# Refining a nanobody against the bacterial protein TsaE

The target is the tRNA threonylcarbamoyladenosine biosynthesis protein TsaE from Bacteria candidate phyla; the sequence used may be one domain of it.

Target sequence: MIPDFTMKRKTKNARETKALAKQILKNHPKHKIWLLYGDLGAGKTTFVKGLGRALGLRESQIKSPTFTFVVEFEPLIHYDLYRLDALDDLTLELLNEHLATGKRVVIEWPEKIERHLTLPHLKIRFSHEGGDQRSIEIS

Starting nanobody, numbered sequentially from its first residue, as the target is: QVQLQESGGGLVQPGGSLRLSCAASGSISSLLWTGWYRQPPGKQREWVATIFRRGNTLYADSVKGRFAISRDNAKNTVYLQMNDLKPEDTAVYYCNALSSSSNSWGQGTQVTVSS

A model of the two together, with the target as the first chain:
């Protein structure tokens, strides 16, 4: 069981949400696996753009791979499991191959795979707060 | 469902070595990964090392260079070779394995590093 450690932040806009990704990366450099929870439009992909920029990618390269499930960059592997109907052996095998590289992996919509993930990871939960404001919990 | 049994724990002096074994009730060649975790006295369980199906390995920073995970598919056994042991390595060590259908844990083996 992961220790009951929750850190909560609020952001006013997309710029602050992106900046928070850089702060979390700095503060948790050993957690290579990030699980991003929250509804559509709650800020997950904006956050990944901030993470990617902190890792040397251009923001324009970063789009949620909703239909392809995964896109791989040199510093970062980006999953979006929104359209995954059921967890299958192919998805688990691909995830296993990516985890074996030791590269940083960020997963949007991780609910179907989280029970299988015993490696160290961060859970990051996004909520709407009205307008462009977001509430972000890290555990 | 795969059942796991750890062995090889014990009392050892600082700087010493132990080899832990994790015997599986079924074929380990089909597992997505197998790993070792440990729970130090009064602390939460923490990850130690993982071996993936293809044989790639990952280690926690605290054990890199001192511990080596390996496996023997013919014996359905995963090993943790622990060298240069330190008092902070004192813990119950657990084996964990993931298949497509289950996430299994062993019962644990005690390792005590004390002078």
């Amino acid at each position: 069981m992961i220790p009951d450690f929750t850190m909560k932040r609020k952001t006013k806009n997309a710029r602050e949400t992106k900046a928070l990704a850089k702060q979390i990366l700095k503060n948790h450099p050993k957690h290579k696996i990030w699980l991003l929870y929250g509804d559509l439009g709650a800020g997950k992909t904006t956050f990944v753009k901030g993470l990617g920029r902190a890792l040397g990618l251009r923001e324009s390269q970063i789009k949620s791979p909703t239909f392809t499930f995964v896109v791989e960059f040199e510093p970062l592997i980006h999953y979006d499991l929104y359209r995954l109907d059921a967890l299958d052996d192919l998805t688990l095998e691909l995830l296993n191959e990516h985890l074996a590289t030791g590269k940083r992996v960020v997963i949007e919509w991780p609910e179907k795979i989280e029970r299988h993930l015993t490696l160290p990871h961060l859970k990051i939960r996004f909520s709407h707060e009205g307008g462009d404001q977001r509430s972000i919990e890290i555990s | 469902q795969v059942q796991l049994q750890e062995s090889g724990g014990g009392l050892v002096q600082p700087g010493g070595s132990l080899r832990l074994s994790c015997a599986a009730s079924g074929s380990i060649s089909s597992l997505l990964w197998t790993g070792w975790y440990r729970q130090p006295p009064g602390k939460q369980r923490e990850w130690v090392a993982t071996i993936f199906r293809r044989g790639n390995t990952l280690y926690a920073d605290s054990v890199k260079g001192r511990f080596a995970i390996s496996r023997d598919n013919a014996k359905n056994t995963v090993y943790l070779q622990m060298n240069d042991l330190k008092p902070e390595d004192t813990a119950v060590y657990y084996c964990n394995a993931l298949s497509s259908s289950s996430n299994s844990w062993g019962q644990g083996t005690q390792v005590t590093v004390s002078s």

Every structure and every binding outcome described here is computed, not measured in a laboratory.

## Round 1: p.Arg53His

The first swap, p.Arg53His, replaces a long, positively charged side chain in CDR2 with a shorter ring. Predicted affinity is essentially unchanged, so the baseline keeps Arg53. In the baseline, Arg53 forms a salt bridge with the target's Glu93. His53 loses that bridge and has only slight contact with the target's Asn96. Since the loss costs almost nothing in the prediction, the bridge probably contributes little overall.

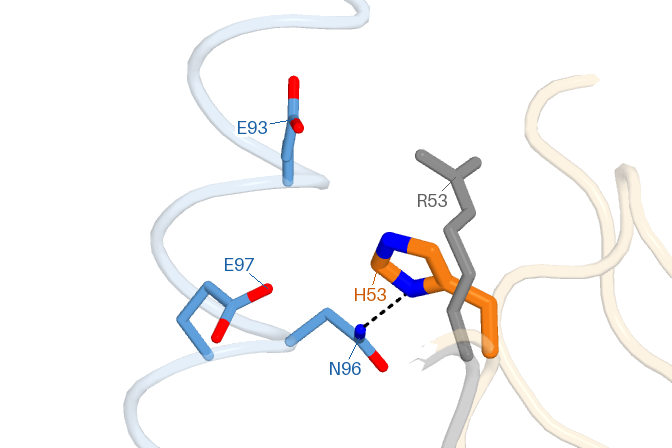
Close-up of p.Arg53His, with the old side chain in gray, the new one in orange and the target's Glu93, Asn96 and Glu97 in blue. The close-ups each come from a single predicted structure, whose polar contacts are dashed; the text follows the consensus of the predictions, so the two can differ.

## Round 2: p.Leu32Lys

In CDR1, p.Leu32Lys exchanges a greasy side chain for a charged one. Predicted binding is far weaker, and Leu32 stays. In the baseline, Leu32 packs against the target's Leu92, while its backbone hydrogen-bonds to the target's Asn96. With Lys32 the model no longer settles on a dependable placement of the complex, so there are no new contacts to compare. A likely reason is that a charged lysine is a poor partner for the nonpolar Leu92.

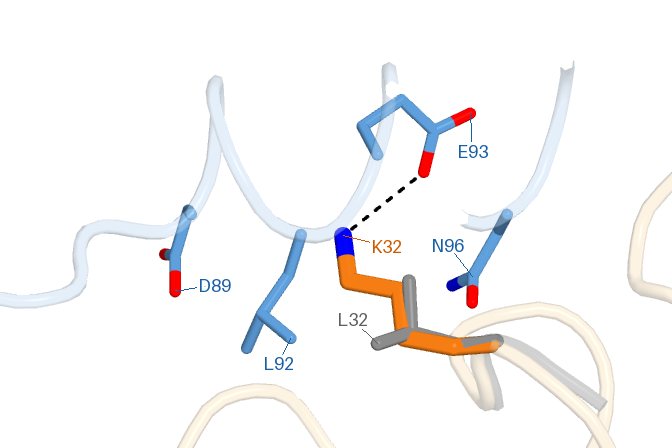
Close-up of p.Leu32Lys, with the target's Asp89, Leu92, Glu93 and Asn96.

## Round 3: p.Asn103Gln

The swap p.Asn103Gln, in CDR3, keeps the amide group but lengthens the side chain. It is predicted to impair binding severely, and the baseline is unchanged. Asn103 uses its side chain to hydrogen-bond to the backbone of the target's Arg115. The model gives no trustworthy arrangement for Gln103, so the fate of that bond can't be read directly. Because the chemistry is otherwise so similar, the added length is the probable problem.

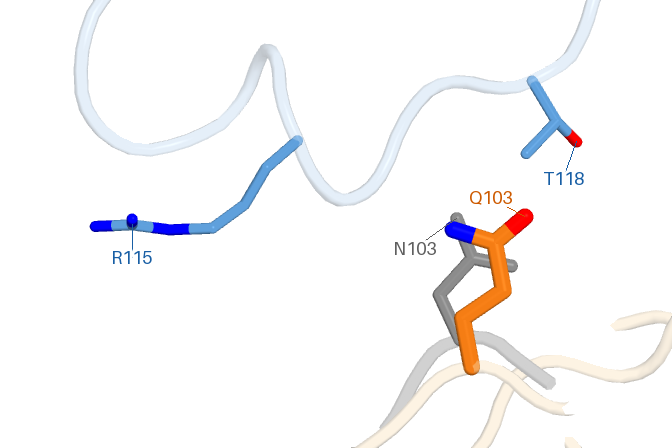
Close-up of p.Asn103Gln, with the target's Arg115 and Thr118.

## Round 4: p.Phe52Met

Here a CDR2 aromatic gives way to a flexible, still hydrophobic side chain: p.Phe52Met. Predicted affinity falls steeply, so Phe52 remains in the baseline. Phe52 packs against the target's Leu99, Ala100 and Leu119, a largely nonpolar patch. The modelled complex with Met52 is too uncertain to yield contacts. Hydrophobicity alone seems not to be enough here; the broad aromatic ring probably matters too.

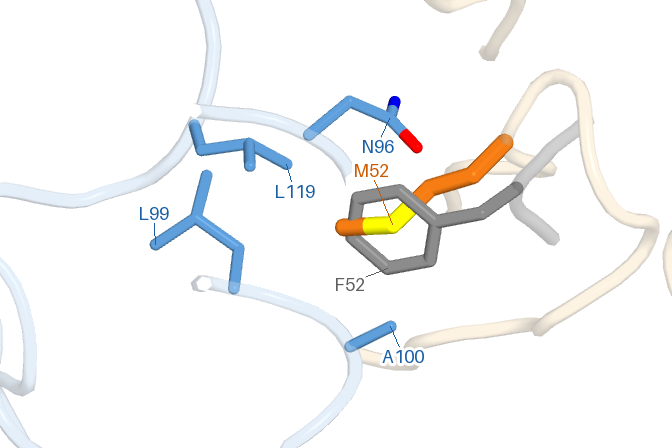
Close-up of p.Phe52Met, with the target's Asn96, Leu99, Ala100 and Leu119.

## Round 5: p.Leu98Tyr

The swap p.Leu98Tyr puts a larger, aromatic side chain in CDR3. Predicted binding is weaker, and the baseline retains Leu98. That leucine packs against the target's His116. For Tyr98, the prediction offers no reliable pose from which to tell whether the contact survives. The extra bulk may be hard to accommodate at this position, though the contacts can't confirm it.

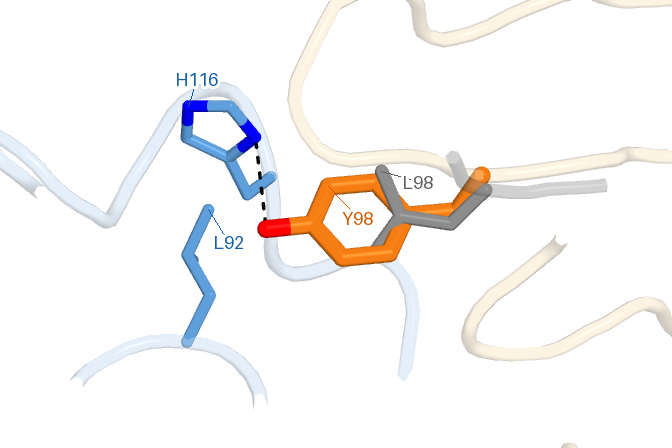
Close-up of p.Leu98Tyr, with the target's Leu92 and His116.

## Round 6: p.Leu58Ala

At the end of CDR2, p.Leu58Ala trims a leucine down to a single methyl group. Predicted affinity falls, and Leu58 stays. In the baseline it makes only light contact with the target's Leu99, Ala100 and Gly102, and the model can't place the alanine version with confidence. Lost hydrophobic bulk is a plausible cause, but such light contacts don't fully explain the drop.

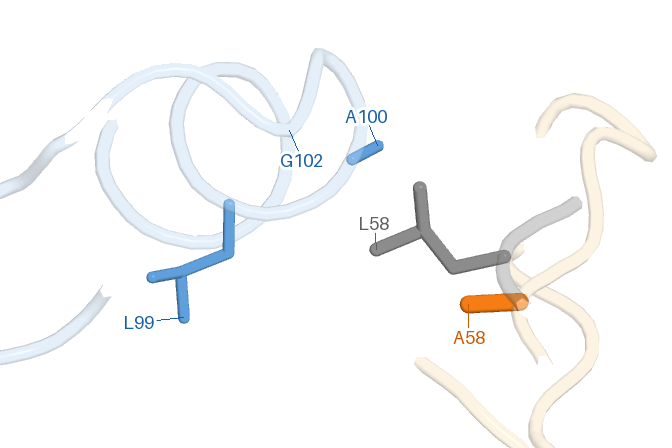
Close-up of p.Leu58Ala, with the target's Leu99, Ala100 and Gly102.

## Round 7: p.Leu32Tyr

Position 32 in CDR1 comes up again, this time as p.Leu32Tyr, which brings in an aromatic ring with a hydroxyl group. Predicted binding is stronger, and Tyr32 enters the baseline. Leu32 packed against the target's Leu92 and made a backbone hydrogen bond to its Asn96. Tyr32 gives up that backbone bond, but still packs against Leu92, adds packing against the target's Glu93 and Asn96, and gains a hydrogen bond to its Asp89. Tyrosine probably suits this mixed surface because it is both aromatic and polar, without lysine's charge.

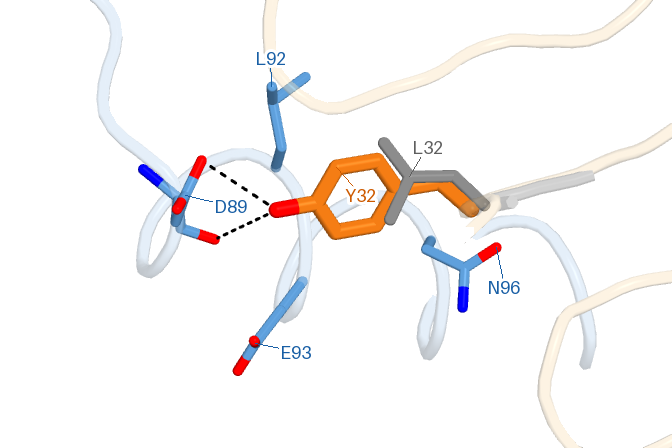
Close-up of p.Leu32Tyr, with the target's Asp89, Leu92, Glu93 and Asn96.

## Round 8: p.Arg53Lys

Back in CDR2, p.Arg53Lys exchanges one positively charged side chain for another. The prediction barely moves, so Arg53 stays. Both residues form a salt bridge with the target's Glu93. Equal charge is the simplest explanation for the equal result, and the histidine swap already suggested that this position is tolerant.

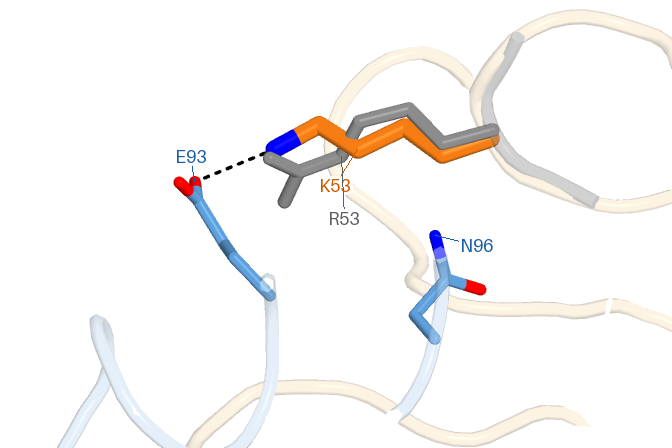
Close-up of p.Arg53Lys, with the target's Glu93 and Asn96.

## Round 9: p.Ser100Lys/Ser102Ala

Two CDR3 serines change together in p.Ser100Lys/Ser102Ala. Predicted affinity stays about level, and neither swap is carried forward. Ser100 lightly touches the target's Asp89 and Leu92; Lys100 packs against Asp89 and forms a salt bridge with it. Residue 102 has no lasting contact with the target in either form. The new bridge brings no visible net gain, perhaps because burying or ordering a charged side chain offsets its benefit.

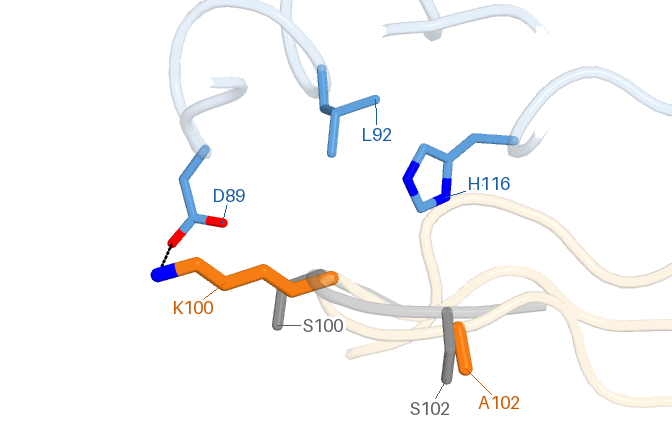
Close-up of p.Ser100Lys/Ser102Ala, with the target's Asp89, Leu92 and His116.

## Round 10: p.Ser101Thr/Ser102Asn

The next pair, p.Ser101Thr/Ser102Asn, makes two neighbouring CDR3 side chains somewhat larger while keeping them polar. Predicted binding is about the same, and the baseline keeps both serines. Residue 101 brushes the target's His116 as either serine or threonine. Asn102 gains a similarly light contact with His116, where Ser102 had none that lasted. Such marginal contacts fit the flat result.

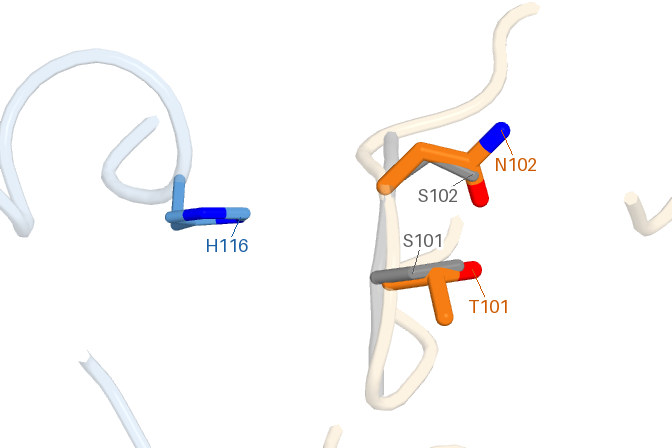
Close-up of p.Ser101Thr/Ser102Asn, with the target's His116.

## Round 11: p.Ser100Leu/Ser102Gly

In p.Ser100Leu/Ser102Gly, CDR3 gains a hydrophobic side chain at one position and loses a side chain at the other. Predicted affinity rises greatly, and both swaps join the baseline. Ser100 only grazed the target's Asp89 and Leu92, whereas Leu100 packs against its Asp88. Gly102 lightly touches the target's His116, and the nanobody's Tyr32 now also packs against Asp89. Leucine's greater bulk may help, but the two swaps arrive together, so the gain can't be assigned to either one.

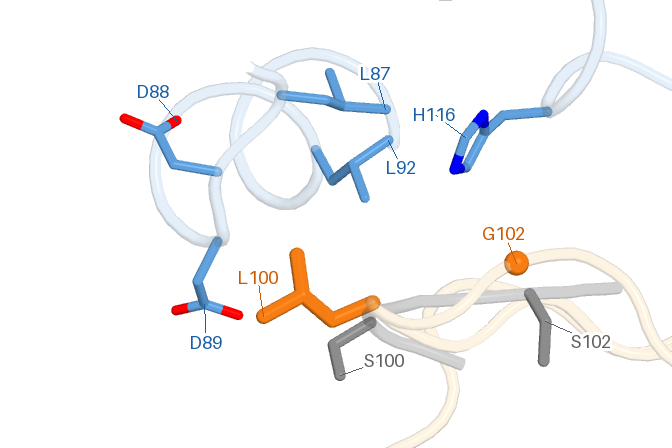
Close-up of p.Ser100Leu/Ser102Gly, with the target's Leu87, Asp88, Asp89, Leu92 and His116.

## Round 12: p.Phe52Trp

CDR2 position 52 now receives a larger aromatic, p.Phe52Trp. This is predicted to impair binding, and Phe52 stays. Phe52 packs against the target's Asn96, Leu99, Ala100 and Leu119. Trp52 keeps all of that and adds a hydrogen bond to the backbone of Asn96. Nearby, however, the nanobody's Trp33 gains a hydrogen bond to the target's Asn96 but loses its packing against Leu99 and Leu117. The larger ring may crowd its neighbour, making a local gain a poor trade.

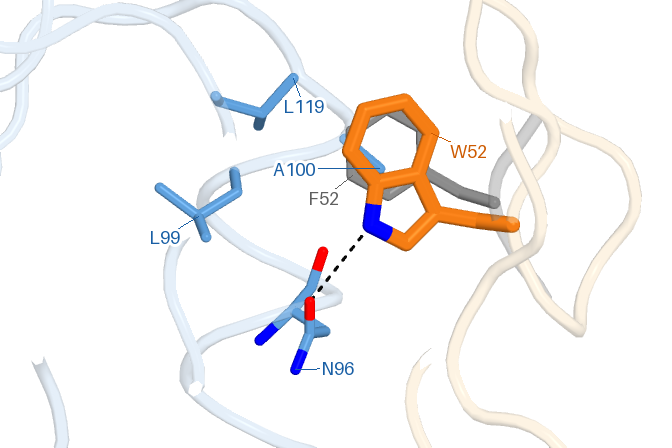
Close-up of p.Phe52Trp, with the target's Asn96, Leu99, Ala100 and Leu119.

## Round 13: p.Ser99Lys/Leu100Gly

Another CDR3 pair, p.Ser99Lys/Leu100Gly, adds a charge at one position and removes a side chain at the next. Predicted binding is much weaker, so Ser99 and Leu100 both remain. Ser99's light contacts with the target's Leu92 and His116 disappear with Lys99. Leu100's packing against Asp88 gives way to slight contact with Asp89 and Leu92, and the nanobody's Tyr32 stops packing against Asp89. Trp33 gains a hydrogen bond to the target's Thr118, evidently not enough to compensate. Lost hydrophobic bulk is a reasonable suspect, but this pair can't separate it from the added charge.

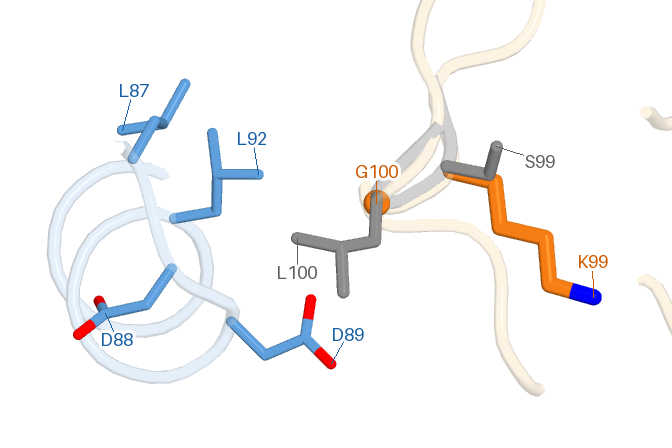
Close-up of p.Ser99Lys/Leu100Gly, with the target's Leu87, Asp88, Asp89 and Leu92.

## Round 14: p.Trp33Asn

In CDR1, p.Trp33Asn replaces a large aromatic with a small, polar amide. Predicted affinity rises by a large margin, and Asn33 enters the baseline. Trp33 packs against the target's Asn96, Leu99 and Leu117; Asn33 instead hydrogen-bonds to that Asn96. Elsewhere, the nanobody's Leu100 gains packing against the target's Leu87, while Phe52 loses its contact with Leu119 and the nanobody's own Asn96 loses a hydrogen bond to Thr118. A small polar side chain plausibly suits a polar partner, but this mixture of gains and losses doesn't explain so large an improvement.

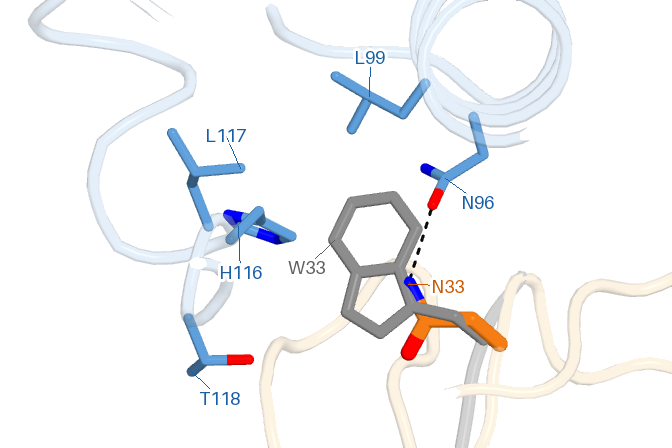
Close-up of p.Trp33Asn, with the target's Asn96, Leu99, His116, Leu117 and Thr118.

## Round 15: p.Arg54Lys

A second like-for-like charge swap in CDR2, p.Arg54Lys, leaves predicted binding roughly where it was. Arg54 stays in the baseline. Arginine and lysine both form a salt bridge with the target's Glu97, so the preserved positive charge probably accounts for the similar result.

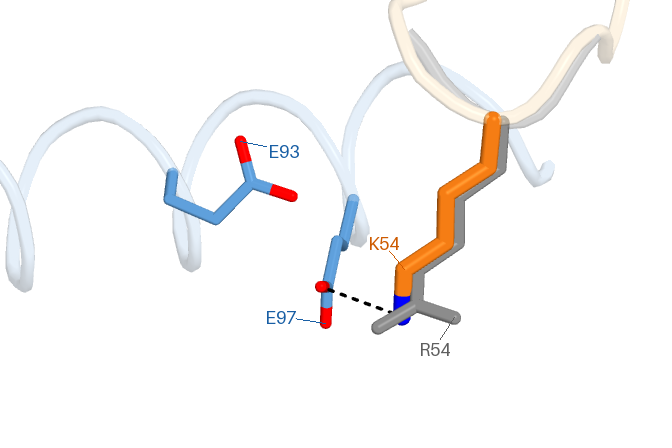
Close-up of p.Arg54Lys, with the target's Glu93 and Glu97.

## Round 16: p.Ser99Gly

The swap p.Ser99Gly removes a small polar side chain from CDR3. Predicted affinity shows no meaningful change, and Ser99 is kept. Either residue only skims the target's Leu92 and His116. Two packing contacts do vanish elsewhere, between the nanobody's Leu100 and the target's Leu87, and between Asn103 and Thr118, yet the prediction hardly responds. The serine side chain itself appears to matter little.

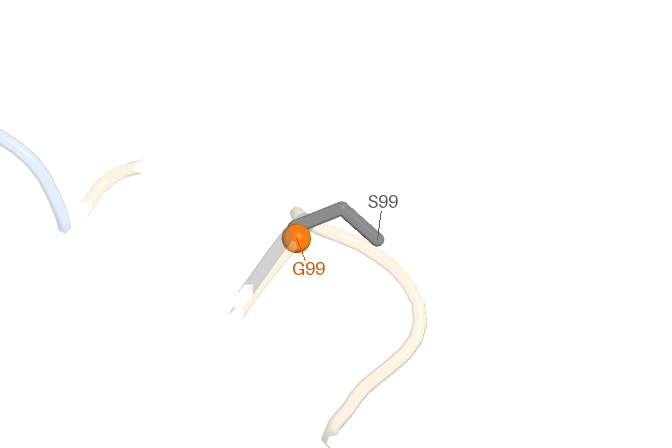
Close-up of p.Ser99Gly, where no target residue is close enough to be drawn.

## The final design

The best design carries p.Leu32Tyr, p.Trp33Asn and p.Ser100Leu/Ser102Gly, and its predicted binding is far stronger than that of the starting nanobody.

Final nanobody sequence: QVQLQESGGGLVQPGGSLRLSCAASGSISSLYNTGWYRQPPGKQREWVATIFRRGNTLYADSVKGRFAISRDNAKNTVYLQMNDLKPEDTAVYYCNALSLSGNSWGQGTQVTVSS

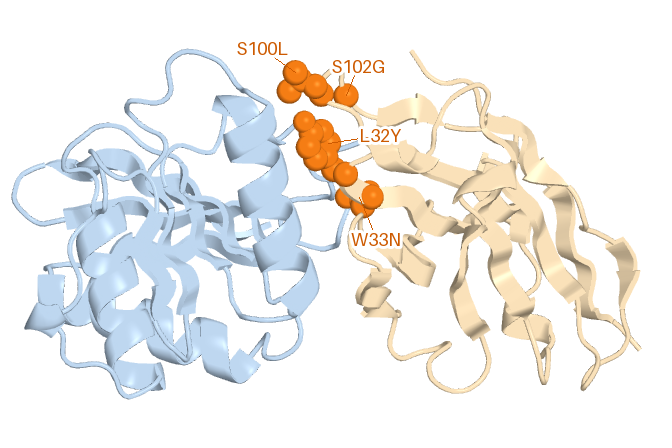
The whole final complex, with the target in pale blue, the nanobody in pale orange and the side chains that differ from the start as orange spheres.

## What this target wants from a binder

The predictions favor a CDR1 that mixes aromatic and polar character. At position 32, tyrosine does better than leucine, and lysine does badly; the target's Leu92 lies beside polar and acidic residues that tyrosine can also engage. At 33, a small asparagine facing the target's Asn96 is preferred to tryptophan, although the contacts don't show why the margin is so wide.

In CDR2, phenylalanine is the best of the three residues tried at 52: methionine and the larger tryptophan both lose ground against the surface around Leu99 and Ala100. Leucine is favored over alanine at 58. Position 53 tolerates arginine, lysine or histidine, so its bridge to the target's Glu93 looks dispensable. At 54, either positive residue serves to meet Glu97; an uncharged one is untested.

In CDR3, asparagine at 103 and leucine at 98 are worth keeping, since glutamine and tyrosine, respectively, are predicted to be worse. Leucine at 100 looks favorable near the target's Leu87 and Asp88, but it was only ever changed alongside a neighbour, so its own share is uncertain, as is that of Gly102. Serine and glycine are equivalent at 99.

Tyr37 and Trp47 also contact the target, at Thr118 and at Leu119 and Pro120, but neither was varied, so their importance remains open. The main things to avoid are lysine at 32, extra length at 103, and the assumption that any added contact helps: a new salt bridge from position 100 and a new hydrogen bond from position 52 both failed to improve the prediction.